Scientist: The target is a TY-Chap central domain-containing protein from Cyanobacteriota: MGPTDRLDAEVFATEAQQQCFAAIAAALMAAGRWPRRPAVRSPILTLNQDETTVAIEVQPYGSTESWVAVWSYLVTGCPLSADLLLFLLRENFNVRFGVFAIAGVGDVVFRARLLGSSCTVDKLLAVVNEVGAVTTQWDRVIAEHWGGERAAERMCYPDWVPVMAAPAPPWRQGG

The starting design is an 81-residue minibinder: GAPARDENGNIRYAYGLSFEPSEDGDSVNIEESVRNLDTGDSVSLSQTFDLTEESDEVQEEFQEFQEEWSEELREFKEEQQ

Here is the predicted structure of the unmutated complex.
Amino acid sequence: MGPTDRLDAEVFATEAQQQCFAAIAAALMAAGRWPRRPAVRSPILTLNQDETTVAIEVQPYGSTESWVAVWSYLVTGCPLSADLLLFLLRENFNVRFGVFAIAGVGDVVFRARLLGSSCTVDKLLAVVNEVGAVTTQWDRVIAEHWGGERAAERMCYPDWVPVMAAPAPPWRQGG
Amino acid sequence: GAPARDENGNIRYAYGLSFEPSEDGDSVNIEESVRNLDTGDSVSLSQTFDLTEESDEVQEEFQEFQEEWSEELREFKEEQQ
Repeated sequence: MGPTDRLDAEVFATEAQQQCFAAIAAALMAAGRWPRRPAVRSPILTLNQDETTVAIEVQPYGSTESWVAVWSYLVTGCPLSADLLLFLLRENFNVRFGVFAIAGVGDVVFRARLLGSSCTVDKLLAVVNEVGAVTTQWDRVIAEHWGGERAAERMCYPDWVPVMAAPAPPWRQGG
Repeated sequence: GAPARDENGNIRYAYGLSFEPSEDGDSVNIEESVRNLDTGDSVSLSQTFDLTEESDEVQEEFQEFQEEWSEELREFKEEQQ
């Protein structure tokens, strides 16, 4: 007998979060899309989408609702120039779902969100496909123009890499 | 650590989930659980789903399972009060 399964931890704070996460996992399996859990104990599943990894994260939204984030890395370790940041902000006007964002100190990510109560398998997969498509469209371009490593090359080895929130702006850091 | 009761004095619960696919991948056992953090009491419900069925049928069966689990949760929580 191997170690306890990766979903045996009590990672959900509400029934709505548990049910949303379970429904997503069951629907993906039923659709032939086997999700994996990252090494970090969290309410996150990952899928391989073409040459990228897409994460699906379920968080509570009050006591009776959830929100679902669907996200992927484009590049890691990218120097953060003003030119890059302006490009990302401008391209955010053009994307249909989700936004480019910076995670940690130089990771470019793309992230879309759904309400859990609205998250049917068809809508979820459409968003997964969109996140994968945007990632594939821009990851190489960003690496070539601004640097960093394509996450697709790196994340083929690890299943998941945690997203770290950007530091609060100085005027919000307290006293 | 987490407190056994919330800011209103209500019992806090921890929710768990387990997936165990069959060796051939044709089915999966799904178990949902809940634990009362104040007493340690728990309840779970599991069901095996045939993944060779149409996706819509599997999802419909899973929705029925979720409805049953929701009823079990309600009853469990009433007993814990």

How does it sit?

Colleague: All structures and outcomes here are computed predictions, not measurements. The binder's first strand pairs with the backbone of target F12 through Y15, and lays L17 and F19 on a nonpolar patch including target F21, A22 and M29. Its second strand meets target Q18, while its helix follows the target's alanine-rich helix.

Scientist: Tell me plainly whether the binder gains or loses from Y to E at position 15, S to D at 18 and E to R at 32.

Colleague: It is predicted to lose heavily, with no reliable placement. Y15 covered target F12 through E15, plus Q18. Glutamate probably cannot replace that broad ring, though any of the substitutions could contribute. The start remains our reference, the best design so far.

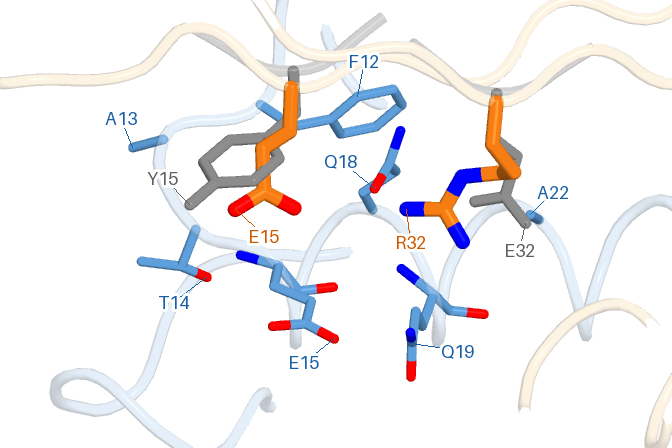
Substitutions Y to E at 15 and E to R at 32, overlaid on the earlier pose, with old side chains gray, new ones orange and target residues including F12 and Q18 blue. Dashes in these pictures mark polar contacts in a single prediction; the discussion ignores those that don't recur across predictions.

Scientist: Do F to H at position 19, L to R at 51 and L to Q at 73 do anything to binding?

Colleague: Yes, they greatly weaken predicted binding and leave the pose uncertain. F19 and L51 both lay against target M29, and L73 against target E15. Polar replacements plausibly spoil that packing.

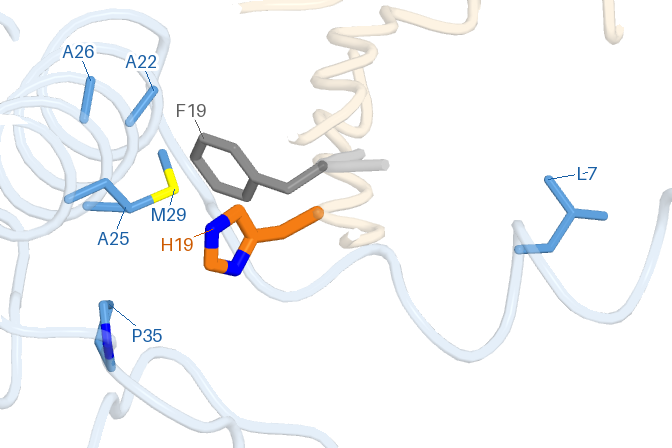
F to H at 19, with target L7, A25 and M29.

Scientist: Evaluate I to P at position 30, E to H at 32 and L to F at 73.

Colleague: Predicted affinity falls sharply, and no dependable pose emerges. I30 only grazed target A26, but proline lacks a backbone amide hydrogen and may disrupt the binder's strand. The trial does not isolate that effect.

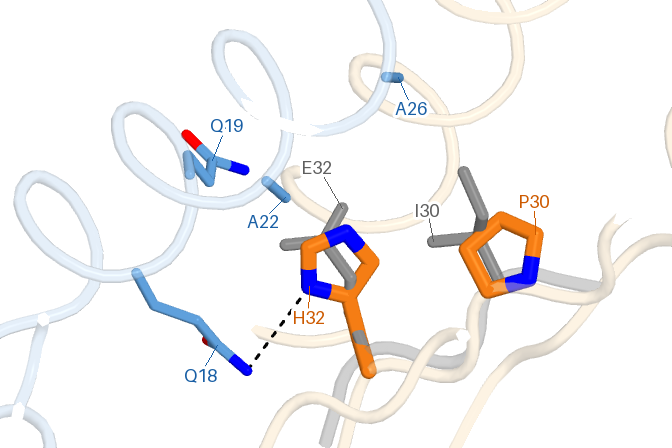
E to H at 32 and I to P at 30, with target Q18 and A26.

Scientist: Do E to L at position 32 and F to V at 62 help or harm?

Colleague: They help predicted binding, and this becomes the reference. L32 still rests on target Q18, perhaps without the cost of partly burying a charge. V62 keeps only target A26 of the alanines F62 covered. Binder Q66 gains hydrogen bonds to target Q19, while L51 leaves target M29. Neither substitution can take sole credit.

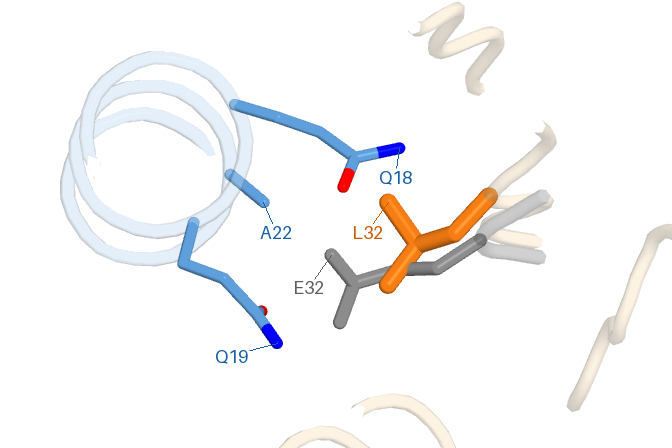
E to L at 32, with target Q18, Q19 and A22.

Scientist: Does binding change with L to R at position 17 and Q to N at 66?

Colleague: Yes, it is predicted to be far weaker. R17 forms a salt bridge with target D8 but leaves target A22, and N66 keeps only part of the hydrogen bonding to target Q19. The new charge pair apparently cannot compensate.

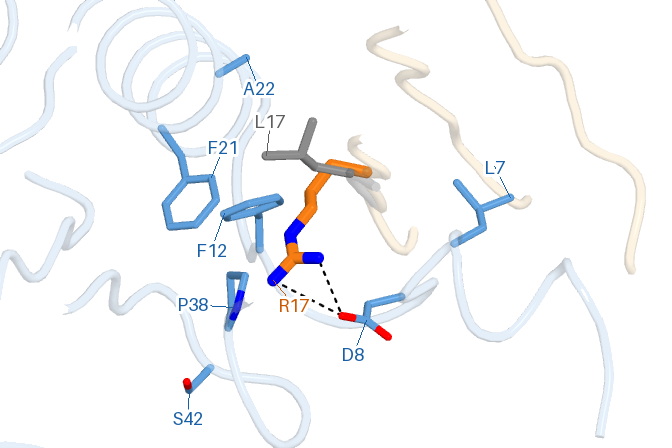
L to R at 17, with target D8, F12 and F21.

Scientist: Assess L to Y at position 17, P to M at 21 and W to H at 69.

Colleague: Computed affinity drops steeply. Y17 and M21 keep their predecessors' partners, whereas H69 loses tryptophan's hydrogen bond and most of its packing with target Q18. That loss may matter, as may tyrosine's bulk.

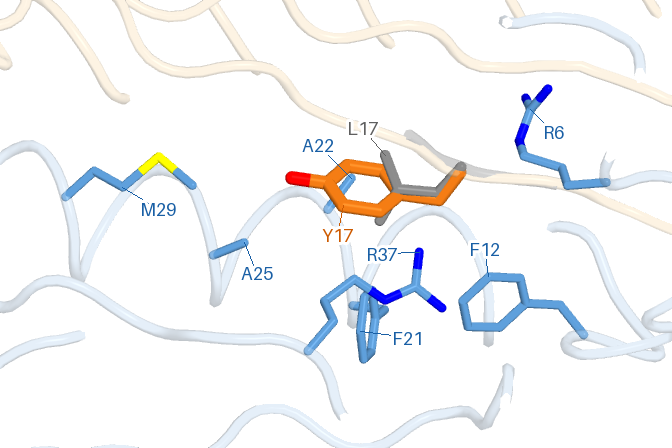
L to Y at 17, with target F12, F21 and A22.

Scientist: Plainly, do R to D at position 35 and S to K at 44 help or harm?

Colleague: Neither, really, in the prediction, so the reference stays. The salt bridge from R35 to target E10 disappears, suggesting it is dispensable. Position 44 has no lasting target contact either way.

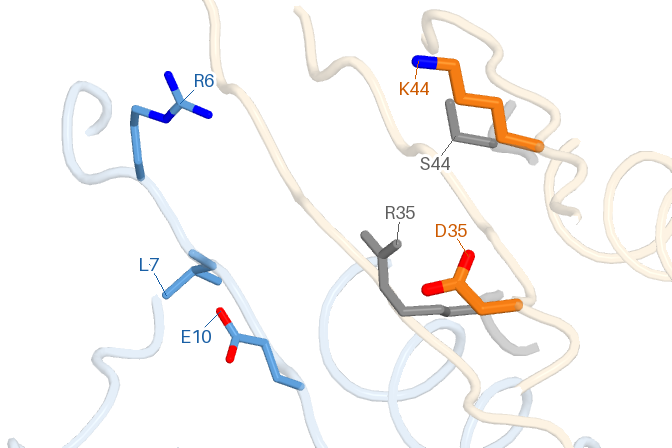
R to D at 35 and S to K at 44, with target R6, L7 and E10.

Scientist: Do L to E at position 17, S to W at 33 and Q to K at 66 do anything at all?

Colleague: Not really; predicted binding is similar, and they are not kept. E17 retains leucine's packing against target F12, F21 and A22, and pairs with the backbone of target A9. W33 reaches target E10, while K66 loses some hydrogen bonding to target Q19. Gains and losses may cancel.

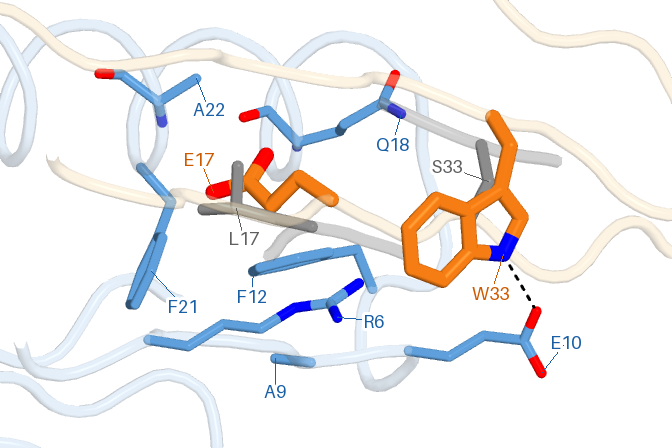
L to E at 17 and S to W at 33, with target E10, F12 and F21.

Scientist: Evaluate L to K at position 32 and L to W at 51.

Colleague: Predicted affinity decreases. K32 still meets target Q18 but brings back a charge. W51 trades target W34 for A26, M29 and A30, and binder P21 also loses W34. Uncovering that ring may hurt, as may the reduced hydrogen bonding from Q66 to target Q19.

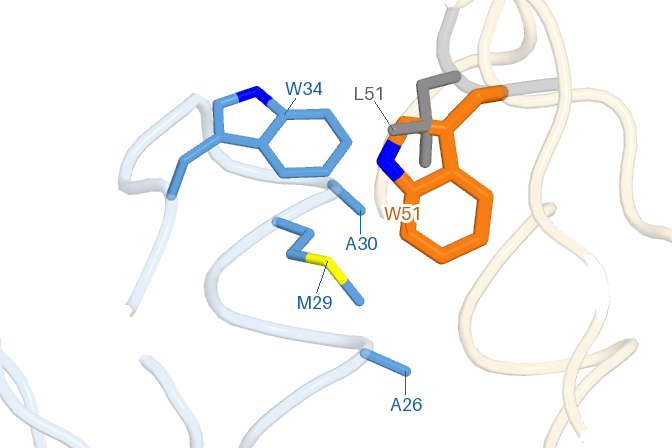
L to W at 51, with target A26, M29, A30 and W34.

Scientist: Tell me whether A to Y at position 14, V to F at 62 and W to H at 69 help or harm.

Colleague: They harm modelled binding. F62 regains target A22 and A23, but Y14 merely brushes target E10, where alanine sat closely, and H69 largely lets go of target Q18. Those losses may outweigh the added packing.

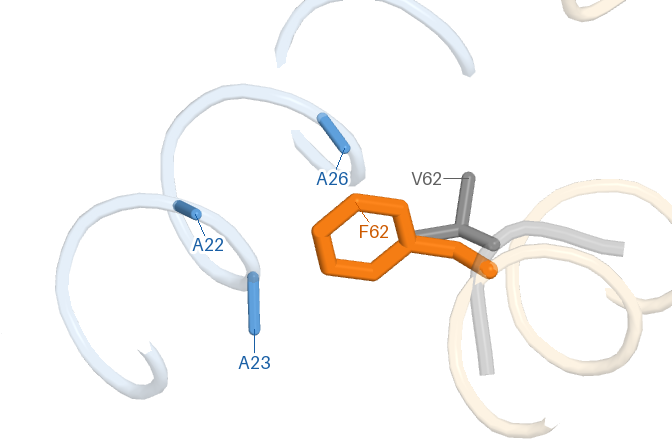
V to F at 62, with target A22, A23 and A26.

Scientist: Is binding affected by A to Y at position 14, V to I at 28 and L to N at 32?

Colleague: Yes, it is predicted to weaken. Y14 again sits loosely, and I28 keeps target M29. N32 swaps packing for a hydrogen bond to target Q18, while binder Q66 and S70 lose bonds to target Q19. A new hydrogen bond need not bring a net gain.

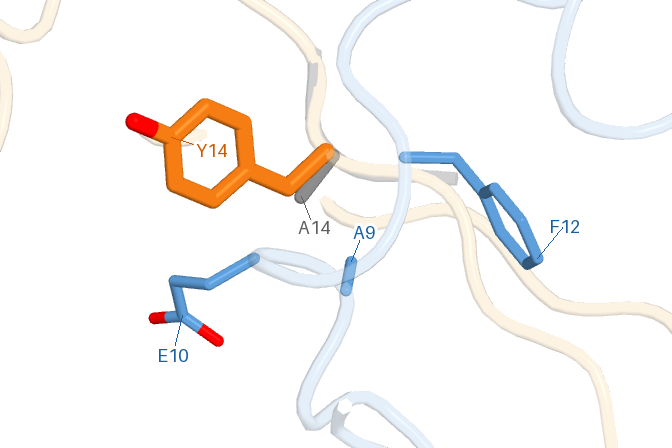
A to Y at 14, with target A9, E10 and F12.

Scientist: Assess L to F at position 32 and V to L at 58.

Colleague: There is no discernible effect on predicted affinity, and the reference stands. F32 spreads from target Q18 onto Q19 and A22, and L58 keeps target A30. Larger nonpolar groups seem tolerated here, without evident benefit.

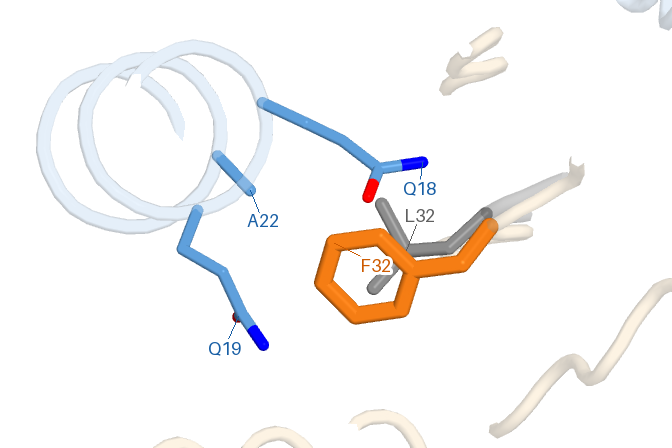
L to F at 32, with target Q18, Q19 and A22.

Scientist: Do Y to F at position 15, L to K at 17 and L to A at 51 help or harm?

Colleague: They harm predicted binding severely. F15 and A51 preserve the earlier contacts, but K17, like arginine, bridges to target D8 and abandons target A22. The pose shifts, with F19 losing target M29 and P21 losing target W34. Lysine may pull the strand out of place.

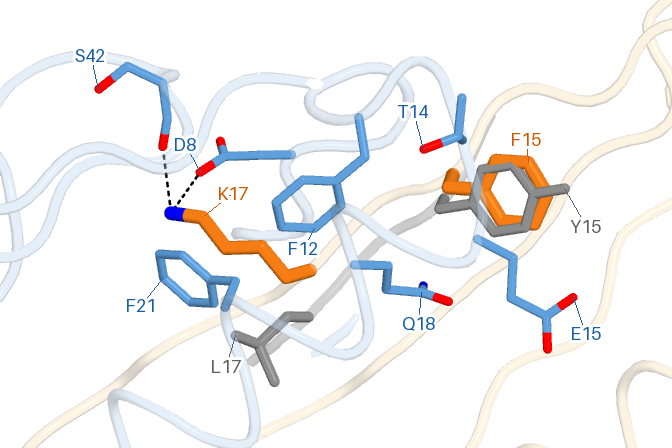
Y to F at 15 and L to K at 17, with target D8, F12 and F21.

Scientist: Do G to R at position 25, E to K at 53 and Q to G at 66 change anything?

Colleague: Yes, they strengthen predicted binding and are carried forward. R25 settles against target W34, which glycine only grazed, and K53 newly brushes target A30. G66 keeps just a backbone hydrogen bond to target Q19. V62 leaves target A26, but S55 gains target A31 and V121, and L51 regains target M29. Removing a side chain may let the helix reseat, though the individual effects are unresolved.

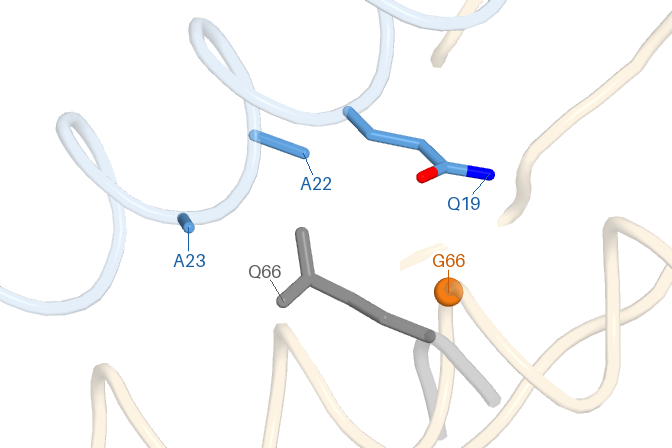
Q to G at 66, with target Q19, A22 and A23.

Scientist: Evaluate R to K at position 25 and V to Y at 62.

Colleague: Expected affinity decreases. K25 still touches target W34, and Y62 adds hydrogen bonds to target Q19, while binder Q59 loses target A23. The ring may crowd the helices, but the contacts offer no clear explanation.

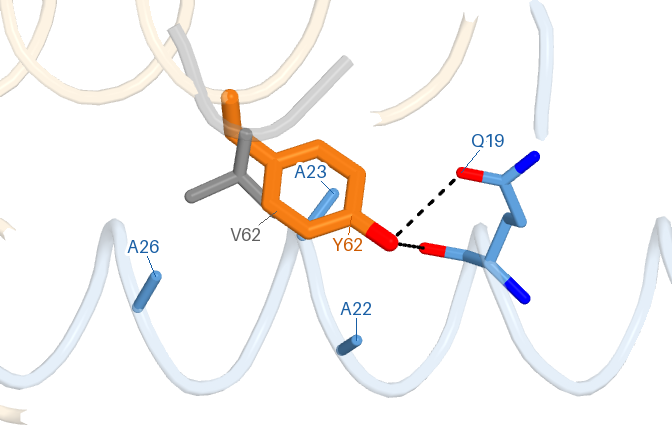
V to Y at 62, with target Q19, A22, A23 and A26.

Scientist: Which design is best overall?

Colleague: The one with L32, V62, R25, K53 and G66, predicted to bind far better than the start: GAPARDENGNIRYAYGLSFEPSEDRDSVNIELSVRNLDTGDSVSLSQTFDLTKESDEVQEEVQEFGEEWSEELREFKEEQQ

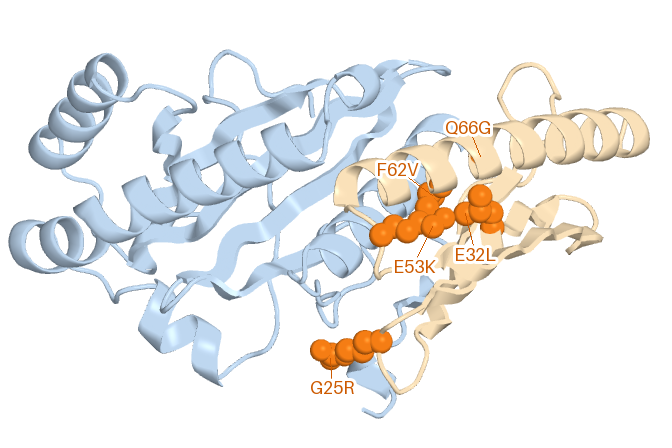
The final complex, with the target pale blue, the binder pale orange and side chains changed from the start as orange spheres.

Scientist: What does this target want from a binder?

Colleague: The predictions favor a strand that pairs with the target backbone and presents Y15, L17 and F19 to the surface around target F12, F21, A22 and M29. Beside target Q18, they favor W69 and a nonpolar residue at binder position 32. Small side chains at 62 and 66 appear to suit the target helix, while binder P21, R25 and L51 cover target W34.

They disfavor arginine or lysine at binder position 17, although glutamate was tolerated in one combination. Also suspect are glutamate at 15, histidine at 19 or 69, proline at 30, and tyrosine at 14, 17 or 62. Because the substitutions came in groups, these preferences are inferences, but preserving packing generally looks more valuable than adding salt bridges or hydrogen bonds.